Substitutions in a nanobody against a MarR-type domain protein

The starting design is a 113-residue nanobody (VHH) with no reliably predicted placement on its target, an HTH marR-type domain-containing protein from Sphingomonadales. Every structure and outcome here comes from computational prediction, and none from an assay.

Target, possibly a single domain of the protein: MMIDIEIREILEADIAFHSKFGMNFIRPEAKIMFLLKQNGPLSIKETMSFLDLSYRGFYILMRRMIEKGHVYVKADDSDGRVKRLVLAESIMDCS

Starting design: QVQLQESGGGLVQAGGSLRLSCAASGNTYLTLTMGWYRQAPGKEREFVAAIKRNRIPNYADSVKGRFTISRDNAKNTVYLQMNSLKPEDTAVYYCASFFRAYWGQGTQVTVSS

This is the structural model for those sequences.
């Protein structure tokens, strides 16, 4: 069964919930996956800016997601000093 | 839905300063994080800086120490103070909100050597 859920609607609902109740209902791991699905690869710093986590909390989470095979880090093709988070191919297919 | 309007771009000599503004209107809850991006000719649009509603900023390494992002939540407006400008900062600067789902029209910044 295919569910036709737009990531934008999910992320908007989470923001609306947060604005009303002061809490998020999406776990930060899932939010990273949704952001990467919606936007493609994102720089590590940009990804951090979309989350309500401390610098340390974000890096611990990112390391854990890499260990679980959910995401990986790729050097930017045009500037190798910029590192990007990329959604793992197995997660992108979801089938 | 949110509308974003940038202003403050222009021509400036290297070492100079400019201040960009981005006023947001519409569904202002979609401005929880607002950001600046830039695109030089022939290059991909790149992240510059972002700021949360609680005013915590984040910067690309290429602009850290030279650019300052700030916001006025009462006016729902975000600012980018750009100091010590270099020719490589020349680009169209875009304001964005809601995780890059909404964009302004862009404002040209040109830094002459």
């Amino acid at each position: 069964m295919m569910i036709d859920i737009e990531i934008r609607e999910i992320l908007e609902a989470d923001i609306a919930f947060h604005s009303k109740f002061g809490m998020n209902f999406i776990r930060p791991e899932a939010k990273i996956m949704f952001l990467l699905k919606q936007n493609g690869p994102l720089s590590i710093k940009e990804t951090m800016s979309f989350l309500d986590l401390s610098y340390r909390g974000f890096y611990i989470l990112m390391r854990r997601m890499i260990e679980k095979g959910h995401v990986y880090v790729k050097a930017d093709d045009s500037d190798g000093r910029v590192k990007r988070l990329v959604l793992a191919e197995s997660i992108m297919d979801c089938s | 839905q949110v509308q974003l309007q940038e202003s403050g771009g222009g021509l400036v000599q290297a070492g100079g300063s400019l201040r960009l503004s981005c006023a947001a209107s519409g569904n202002t809850y979609l401005t929880l994080t607002m950001g600046w991006y830039r695109q030089a000719p022939g290059k991909e649009r790149e992240f510059v800086a972002a700021i949360k509603r609680n005013r915590i900023p984040n910067y690309a390494d290429s602009v850290k120490g030279r650019f300052t992002i700030s916001r006025d939540n009462a006016k729902n407006t975000v600012y980018l103070q750009m100091n010590s400008l270099k020719p490589e900062d020349t680009a169209v600067y875009y304001c964005a909100s809601f995780f890059r789902a909404y964009w302004g029209q862009g404002t040209q910044v040109t830094v002459s050597s």

Numbering is sequential along each chain and follows no antibody scheme. Each trial modifies the baseline, the best design so far.

Trial 1 makes F98Q and F99W in the binder's CDR3 and scores below the baseline. One phenylalanine gives way to a polar amide and its neighbour to a larger ring. Neither design docks reliably, so contacts cannot explain the decline.

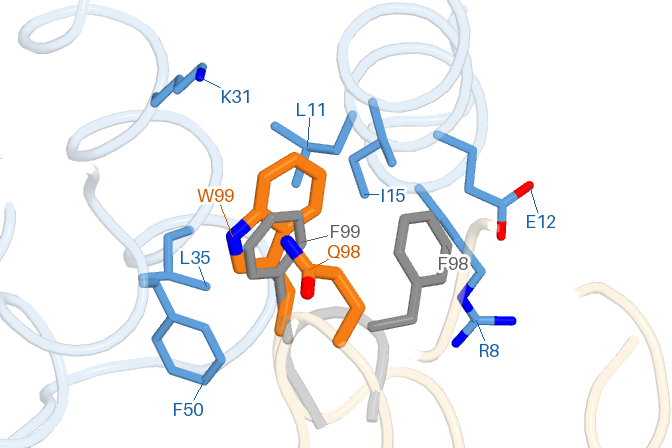
Binder F98Q and F99W near target L11, E12, I15 and F50, with old side chains gray, new ones orange and target residues blue. In every panel, a dashed line is a polar contact in that particular model; only those that persist from model to model count as bonds in the text.

Trial 2 pairs T33N in CDR1 with F99W in CDR3, and the modelled interaction gets weaker. Asparagine keeps position 33 polar but lacks threonine's methyl group, while tryptophan adds bulk. The binder's placement remains uncertain.

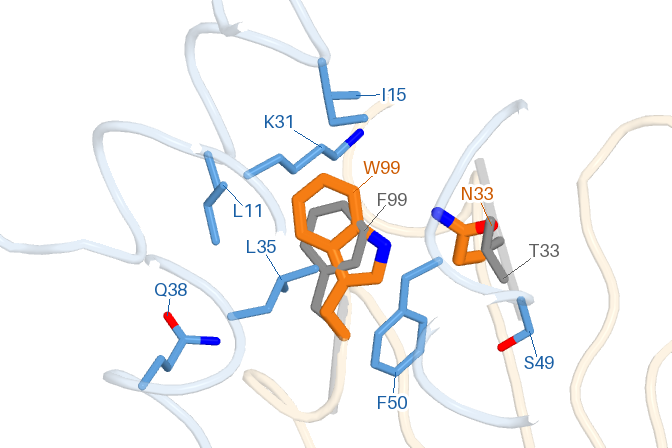
Binder T33N and F99W with target I15, L35, S49 and F50.

Trial 3, A50I with N58R in CDR2, is expected to reduce affinity. Both side chains grow, one adding branched hydrophobic bulk and the other a positive charge. There is no dependable model of what either meets on the target.

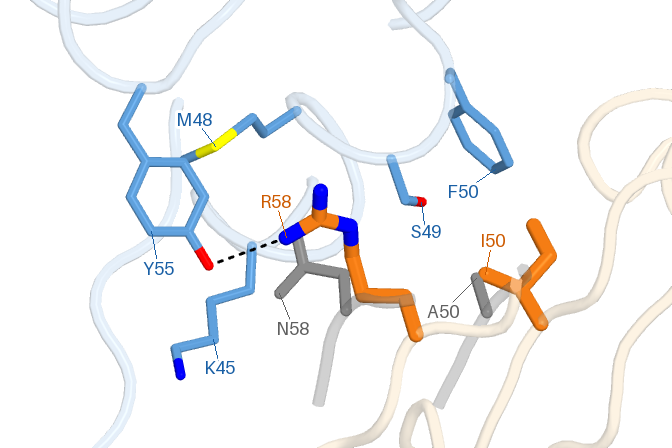
Binder A50I and N58R with target K45, M48, S49 and F50.

In trial 4, F99Q and Y102N in CDR3 weaken the modelled interaction. Smaller amides replace both aromatic rings, reducing the surface available for burial, though the docking is too uncertain to confirm this as the cause.

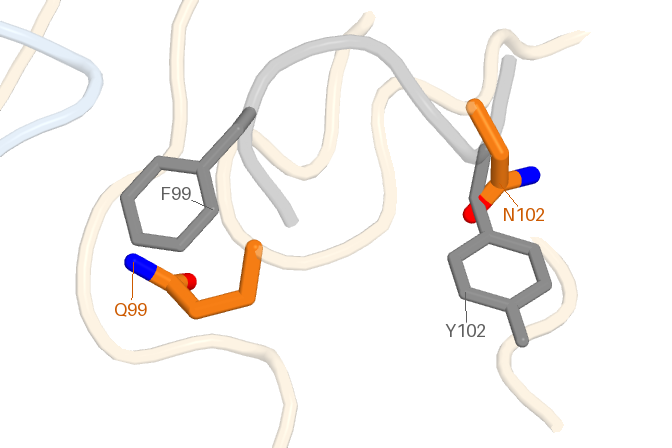
Binder F99Q and Y102N, with the old binder laid onto the new pose and no target residue near enough to draw.

Trial 5 introduces L32V and T33M in CDR1 and scores about level with the baseline. Position 32 becomes shorter, and position 33 trades a hydroxyl for a flexible, nonpolar chain. No clear binding mode emerges, and the pair is not kept.

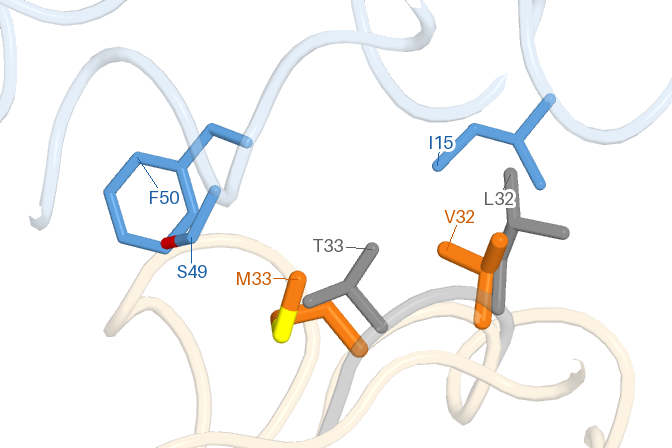
Binder L32V and T33M with target I15, S49 and F50.

Trial 6 places F98L and Y102V in CDR3, which is expected to reduce affinity. Both positions lose their rings for smaller aliphatic groups. With the complex still unresolved, the loss cannot be traced to a contact.

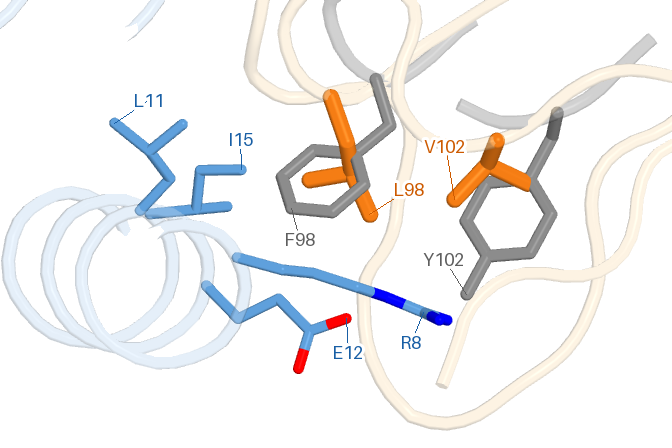
Binder F98L and Y102V with target R8, L11, E12 and I15.

Trial 7 combines A50H in CDR2 with F98N in CDR3 and scores below the baseline. Both substitutions add polarity, one enlarging its side chain and the other shrinking it. The binder again finds no convincing orientation.

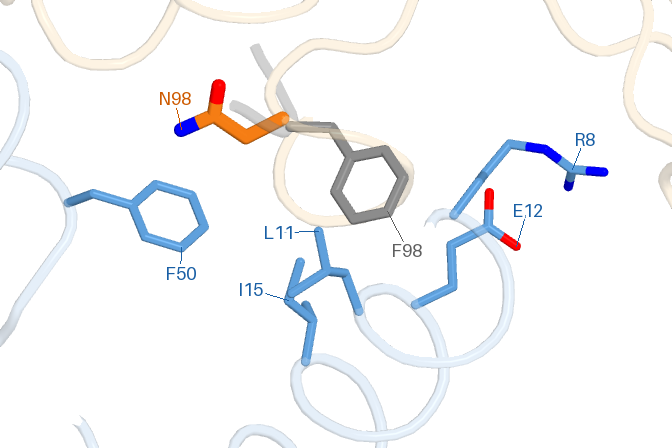
Binder F98N with target R8, L11, E12, I15 and F50.

In trial 8, Y29P and L32P in CDR1 leave predicted affinity essentially unchanged. Prolines restrict the backbone, but tolerance in a design that cannot be placed says little about the loop's preferred shape. Neither is retained.

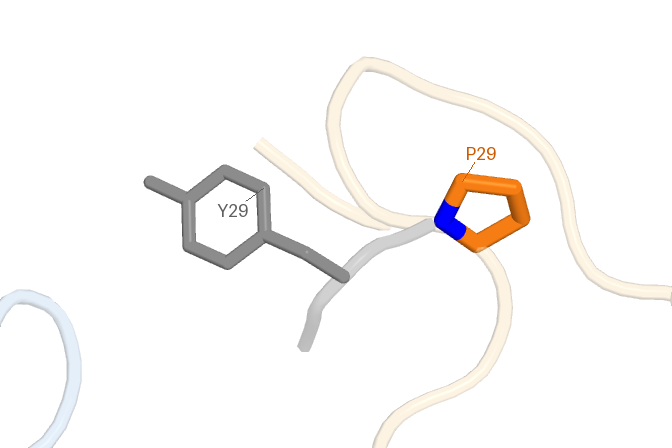
Binder Y29P, with the old binder superimposed on the new pose and no target residue within drawing range.

Trial 9 makes Y29F in CDR1 and F99W in CDR3, and the modelled interaction gets weaker. Position 29 loses a hydroxyl, and the docking stays ambiguous. Tryptophan at 99 has accompanied a decline with each of its partners, which casts suspicion on it without isolating it.

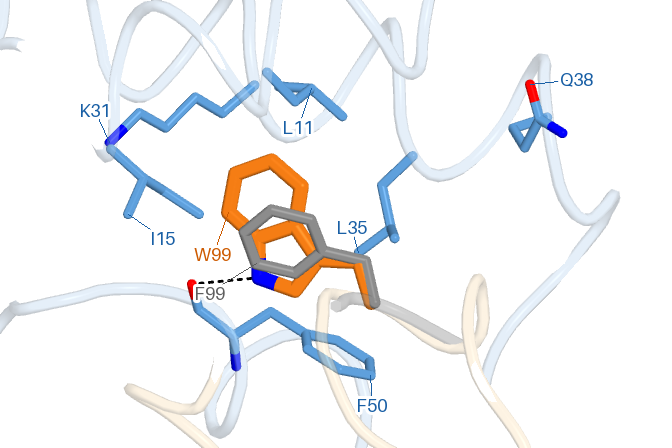
Binder F99W with target L11, I15, K31, L35 and F50.

Trial 10 makes F98E and F99Y in CDR3, and the modelled interaction gets stronger. The binder now has a defined placement. Its Y99 lies against target L11, I15, L35 and F50 and hydrogen-bonds to target K31, a sensible setting for a hydrophobic ring with a polar tip. Binder E98 contacts target E12 and I15, though it puts a negative charge beside that of E12. Tyrosine looks the likelier contributor, but the trial does not separate the two. Both enter the baseline.

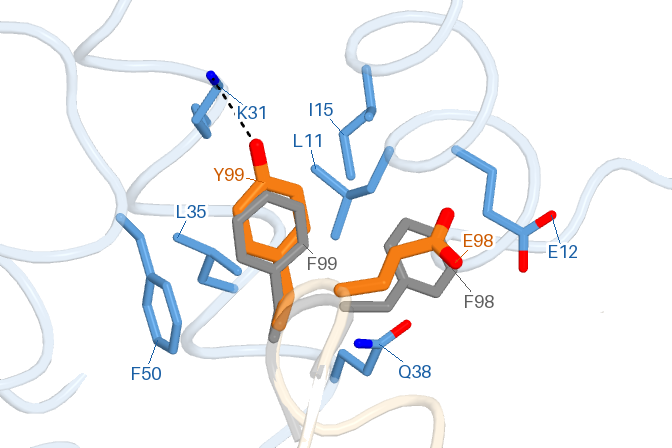
Binder F98E and F99Y with target L11, E12, I15, K31, L35 and F50.

Trial 11, L30Y in CDR1 with Y99A in CDR3, scores about the same as the baseline. Binder A99 still meets target L35 and F50 but gives up L11, I15 and the hydrogen bond to K31. Binder Y30 keeps leucine's contact with target I15 and adds E12, while binder Y29 reaches target S19. Elsewhere, binder T33 leaves target F50, and target K45 loses both a backbone hydrogen bond with binder N58 and the nearby like charge of binder K64. Gains may offset losses, so tyrosine at 99 is not indispensable in this combination. The baseline keeps L30 and Y99.

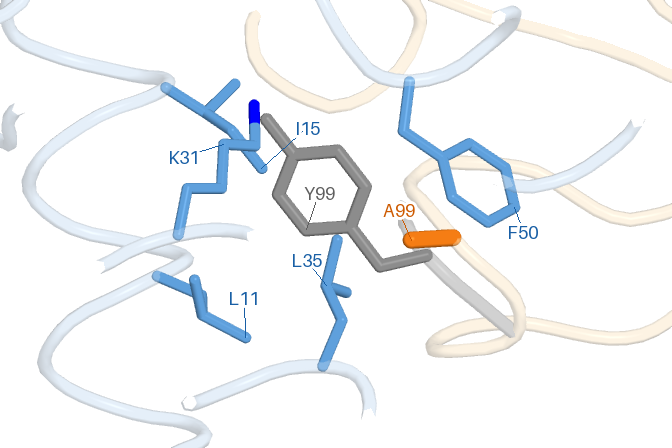
Binder Y99A with target L11, I15, K31, L35 and F50.

Trial 12 pairs Y29E in CDR1 with E98P in CDR3 and is expected to enhance affinity greatly. Binder Y29 rests on target A16, whereas E29 only grazes I15 and A16. Binder P98 keeps the contact with target I15 and removes the acid beside target E12. Binder Y102 gains a hydrogen bond to target R8, while binder N58 loses its bond to the target K45 backbone. Relief of repulsion and a stiffer CDR3 are plausible reasons, although E29 may contribute too. Both substitutions are carried forward.

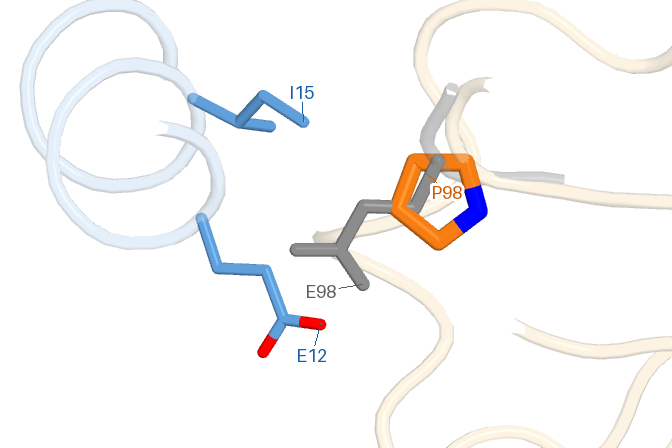
Binder E98P with target E12 and I15.

Trial 13 introduces P98F and Y99F in CDR3 and scores far below the baseline. With the original phenylalanines restored, the binder can no longer be placed reliably. In the baseline, its P98 sits on target I15, and its Y99 combines hydrophobic packing with the hydrogen bond to target K31. Losing proline's constraint, tyrosine's hydroxyl or both may be responsible.

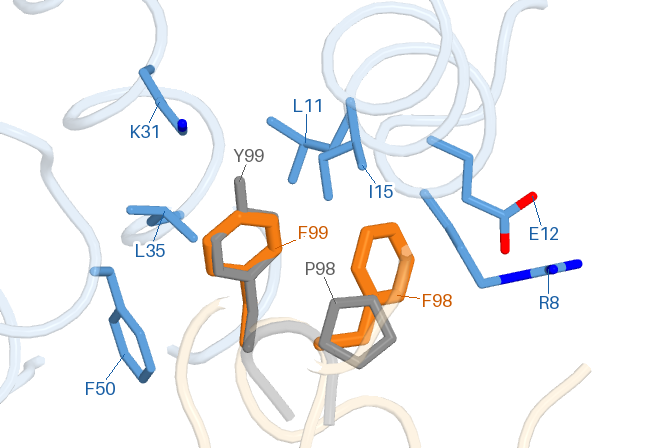
Binder P98F and Y99F with target L11, E12, I15, K31 and F50.

In trial 14, L32N in CDR1 and A101R in CDR3 strengthen the modelled interaction. Binder position 32 touches target I15 before and after. Binder A101 contacts target R8, and the longer R101 also reaches target E12 to form a salt bridge. That pairing may outweigh the like charge of R8 and the cost to binder Y102, which loses its hydrogen bonds to target R8 and E12 and its packing against E12. Binder T33 also gains contact with target S49. Neither substitution is tested alone, and both join the baseline.

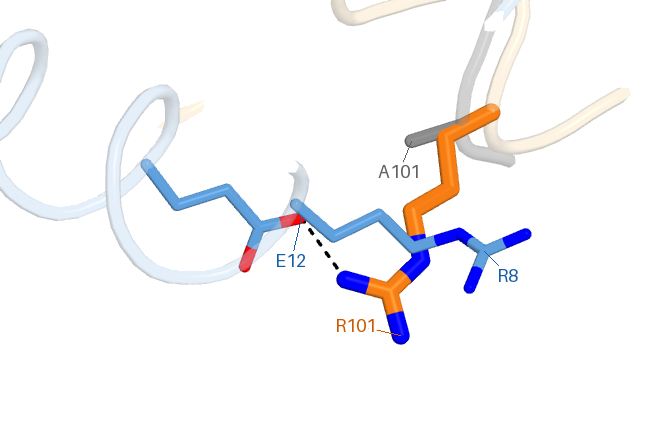
Binder A101R with target R8 and E12.

Trial 15, E29F in CDR1 with N54Y in CDR2, is expected to reduce affinity sharply. Binder E29 only brushes target I15 and A16, as binder N54 does target D52, and neither new ring finds a consistent partner. Binder L30, N32 and N58 lose their packing against target E12, I15 and S49 respectively, with N58 instead contacting target K45 and hydrogen-bonding to its backbone. The substituted residues' own contacts do not explain so large a drop, which may reflect displaced loops.

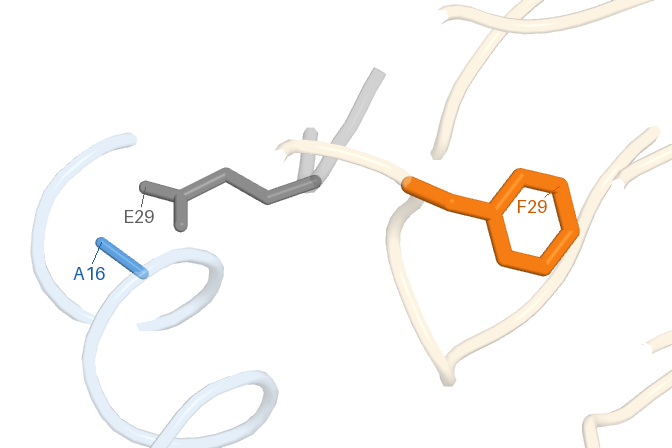
Binder E29F with target A16.

Trial 16 combines N32W in CDR1 with R101S in CDR3 and scores below the baseline. Binder position 32 switches from target I15 to F50. Binder S101 only skims target I15, giving up arginine's packing against R8 and E12 and the salt bridge. Binder E29 gains target S19, but binder T33 loses its packing against target S49 and F50, as binder K52 does against S49. The missing charge pair, crowding by tryptophan or both could account for the result.

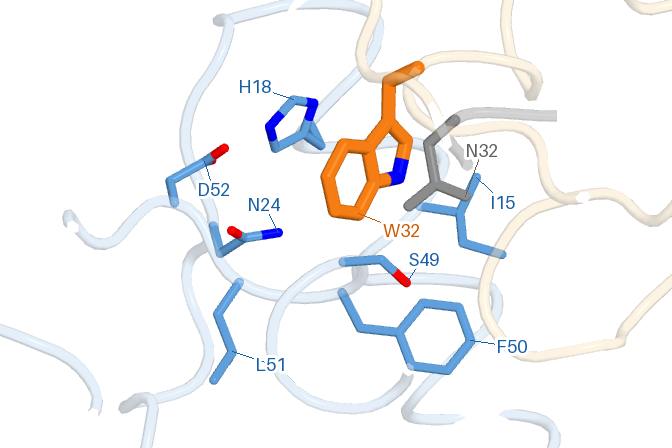
Binder N32W with target I15, H18, S49 and F50.

Trial 17 makes L30D in CDR1 and K52N in CDR2, and the modelled interaction gets much weaker. Binder L30 lies against target E12 and I15, whereas D30 hardly reaches I15 and, as an acid, seems poorly suited to the neighbourhood of E12. Binder K52 contacts target S49 and hydrogen-bonds to the backbone of L51, while the shorter N52 makes only a glancing contact with target D52. Binder R100 also leaves target L42, and binder K64 approaches the like charge of target K45. Lost reach in either loop may contribute, and the baseline stands.

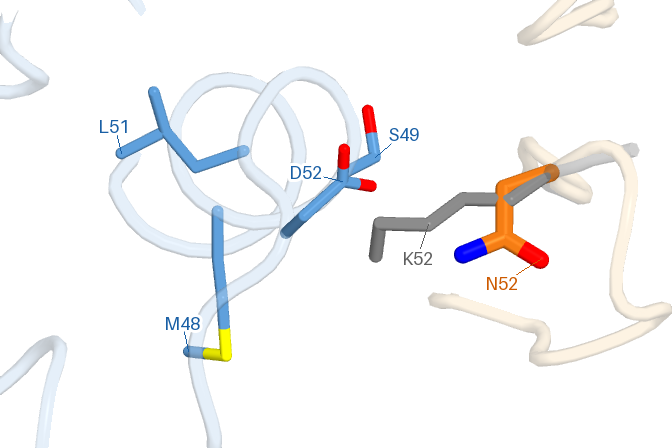
Binder K52N with target M48, S49, L51 and D52.

The best design overall comes from trial 14 and carries Y29E, L32N, F98P, F99Y and A101R relative to the start. It scores far above the starting design, and its interface is predicted with confidence.

Final design: QVQLQESGGGLVQAGGSLRLSCAASGNTELTNTMGWYRQAPGKEREFVAAIKRNRIPNYADSVKGRFTISRDNAKNTVYLQMNSLKPEDTAVYYCASPYRRYWGQGTQVTVSS

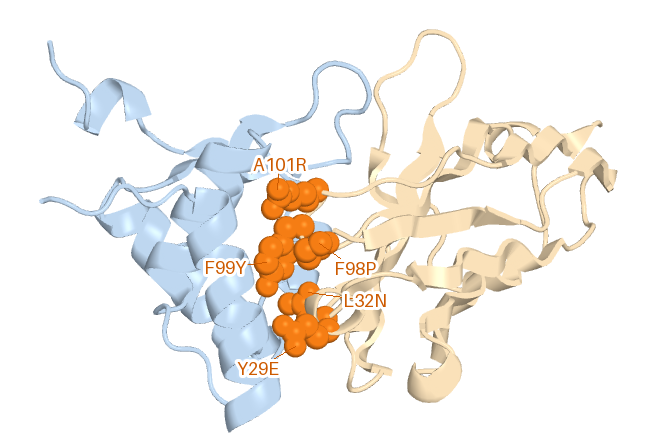
The whole final complex, with the target pale blue, the binder pale orange and side chains that differ from the start as orange spheres.

The predictions favor a binder whose CDR3 covers the target's hydrophobic helical surface and pairs with the charges around it. Tyrosine at binder position 99 fits against target L11, I15, L35 and F50 while hydrogen-bonding to K31, although alanine is tolerated alongside L30Y. A compact, uncharged proline suits binder position 98 over target I15. Long, positive side chains suit positions 100 and 101, where the binder's arginines pair with target E46 and E12 respectively.

Around this core, the models favor a sizeable hydrophobic or aromatic residue at binder position 30, a modest side chain at 32 and a long hydrogen-bond donor at 52. Binder T33 bonds to the backbone of target S49, against which binder N58 also rests. The framework contributes through contacts that no substitution tests: binder Y37 and F47 meet target E46, and binder D61 and E44 form salt bridges with target K45 and R84 respectively.

The predictions disfavor phenylalanines at both 98 and 99, aromatic rings at both 29 and 54, tryptophan at 32 with serine at 101, and short polar residues at both 30 and 52. They also suggest keeping binder acids away from target E12, even though E98 is part of an early gain. Because every trial changes two positions, each single-residue preference remains an inference.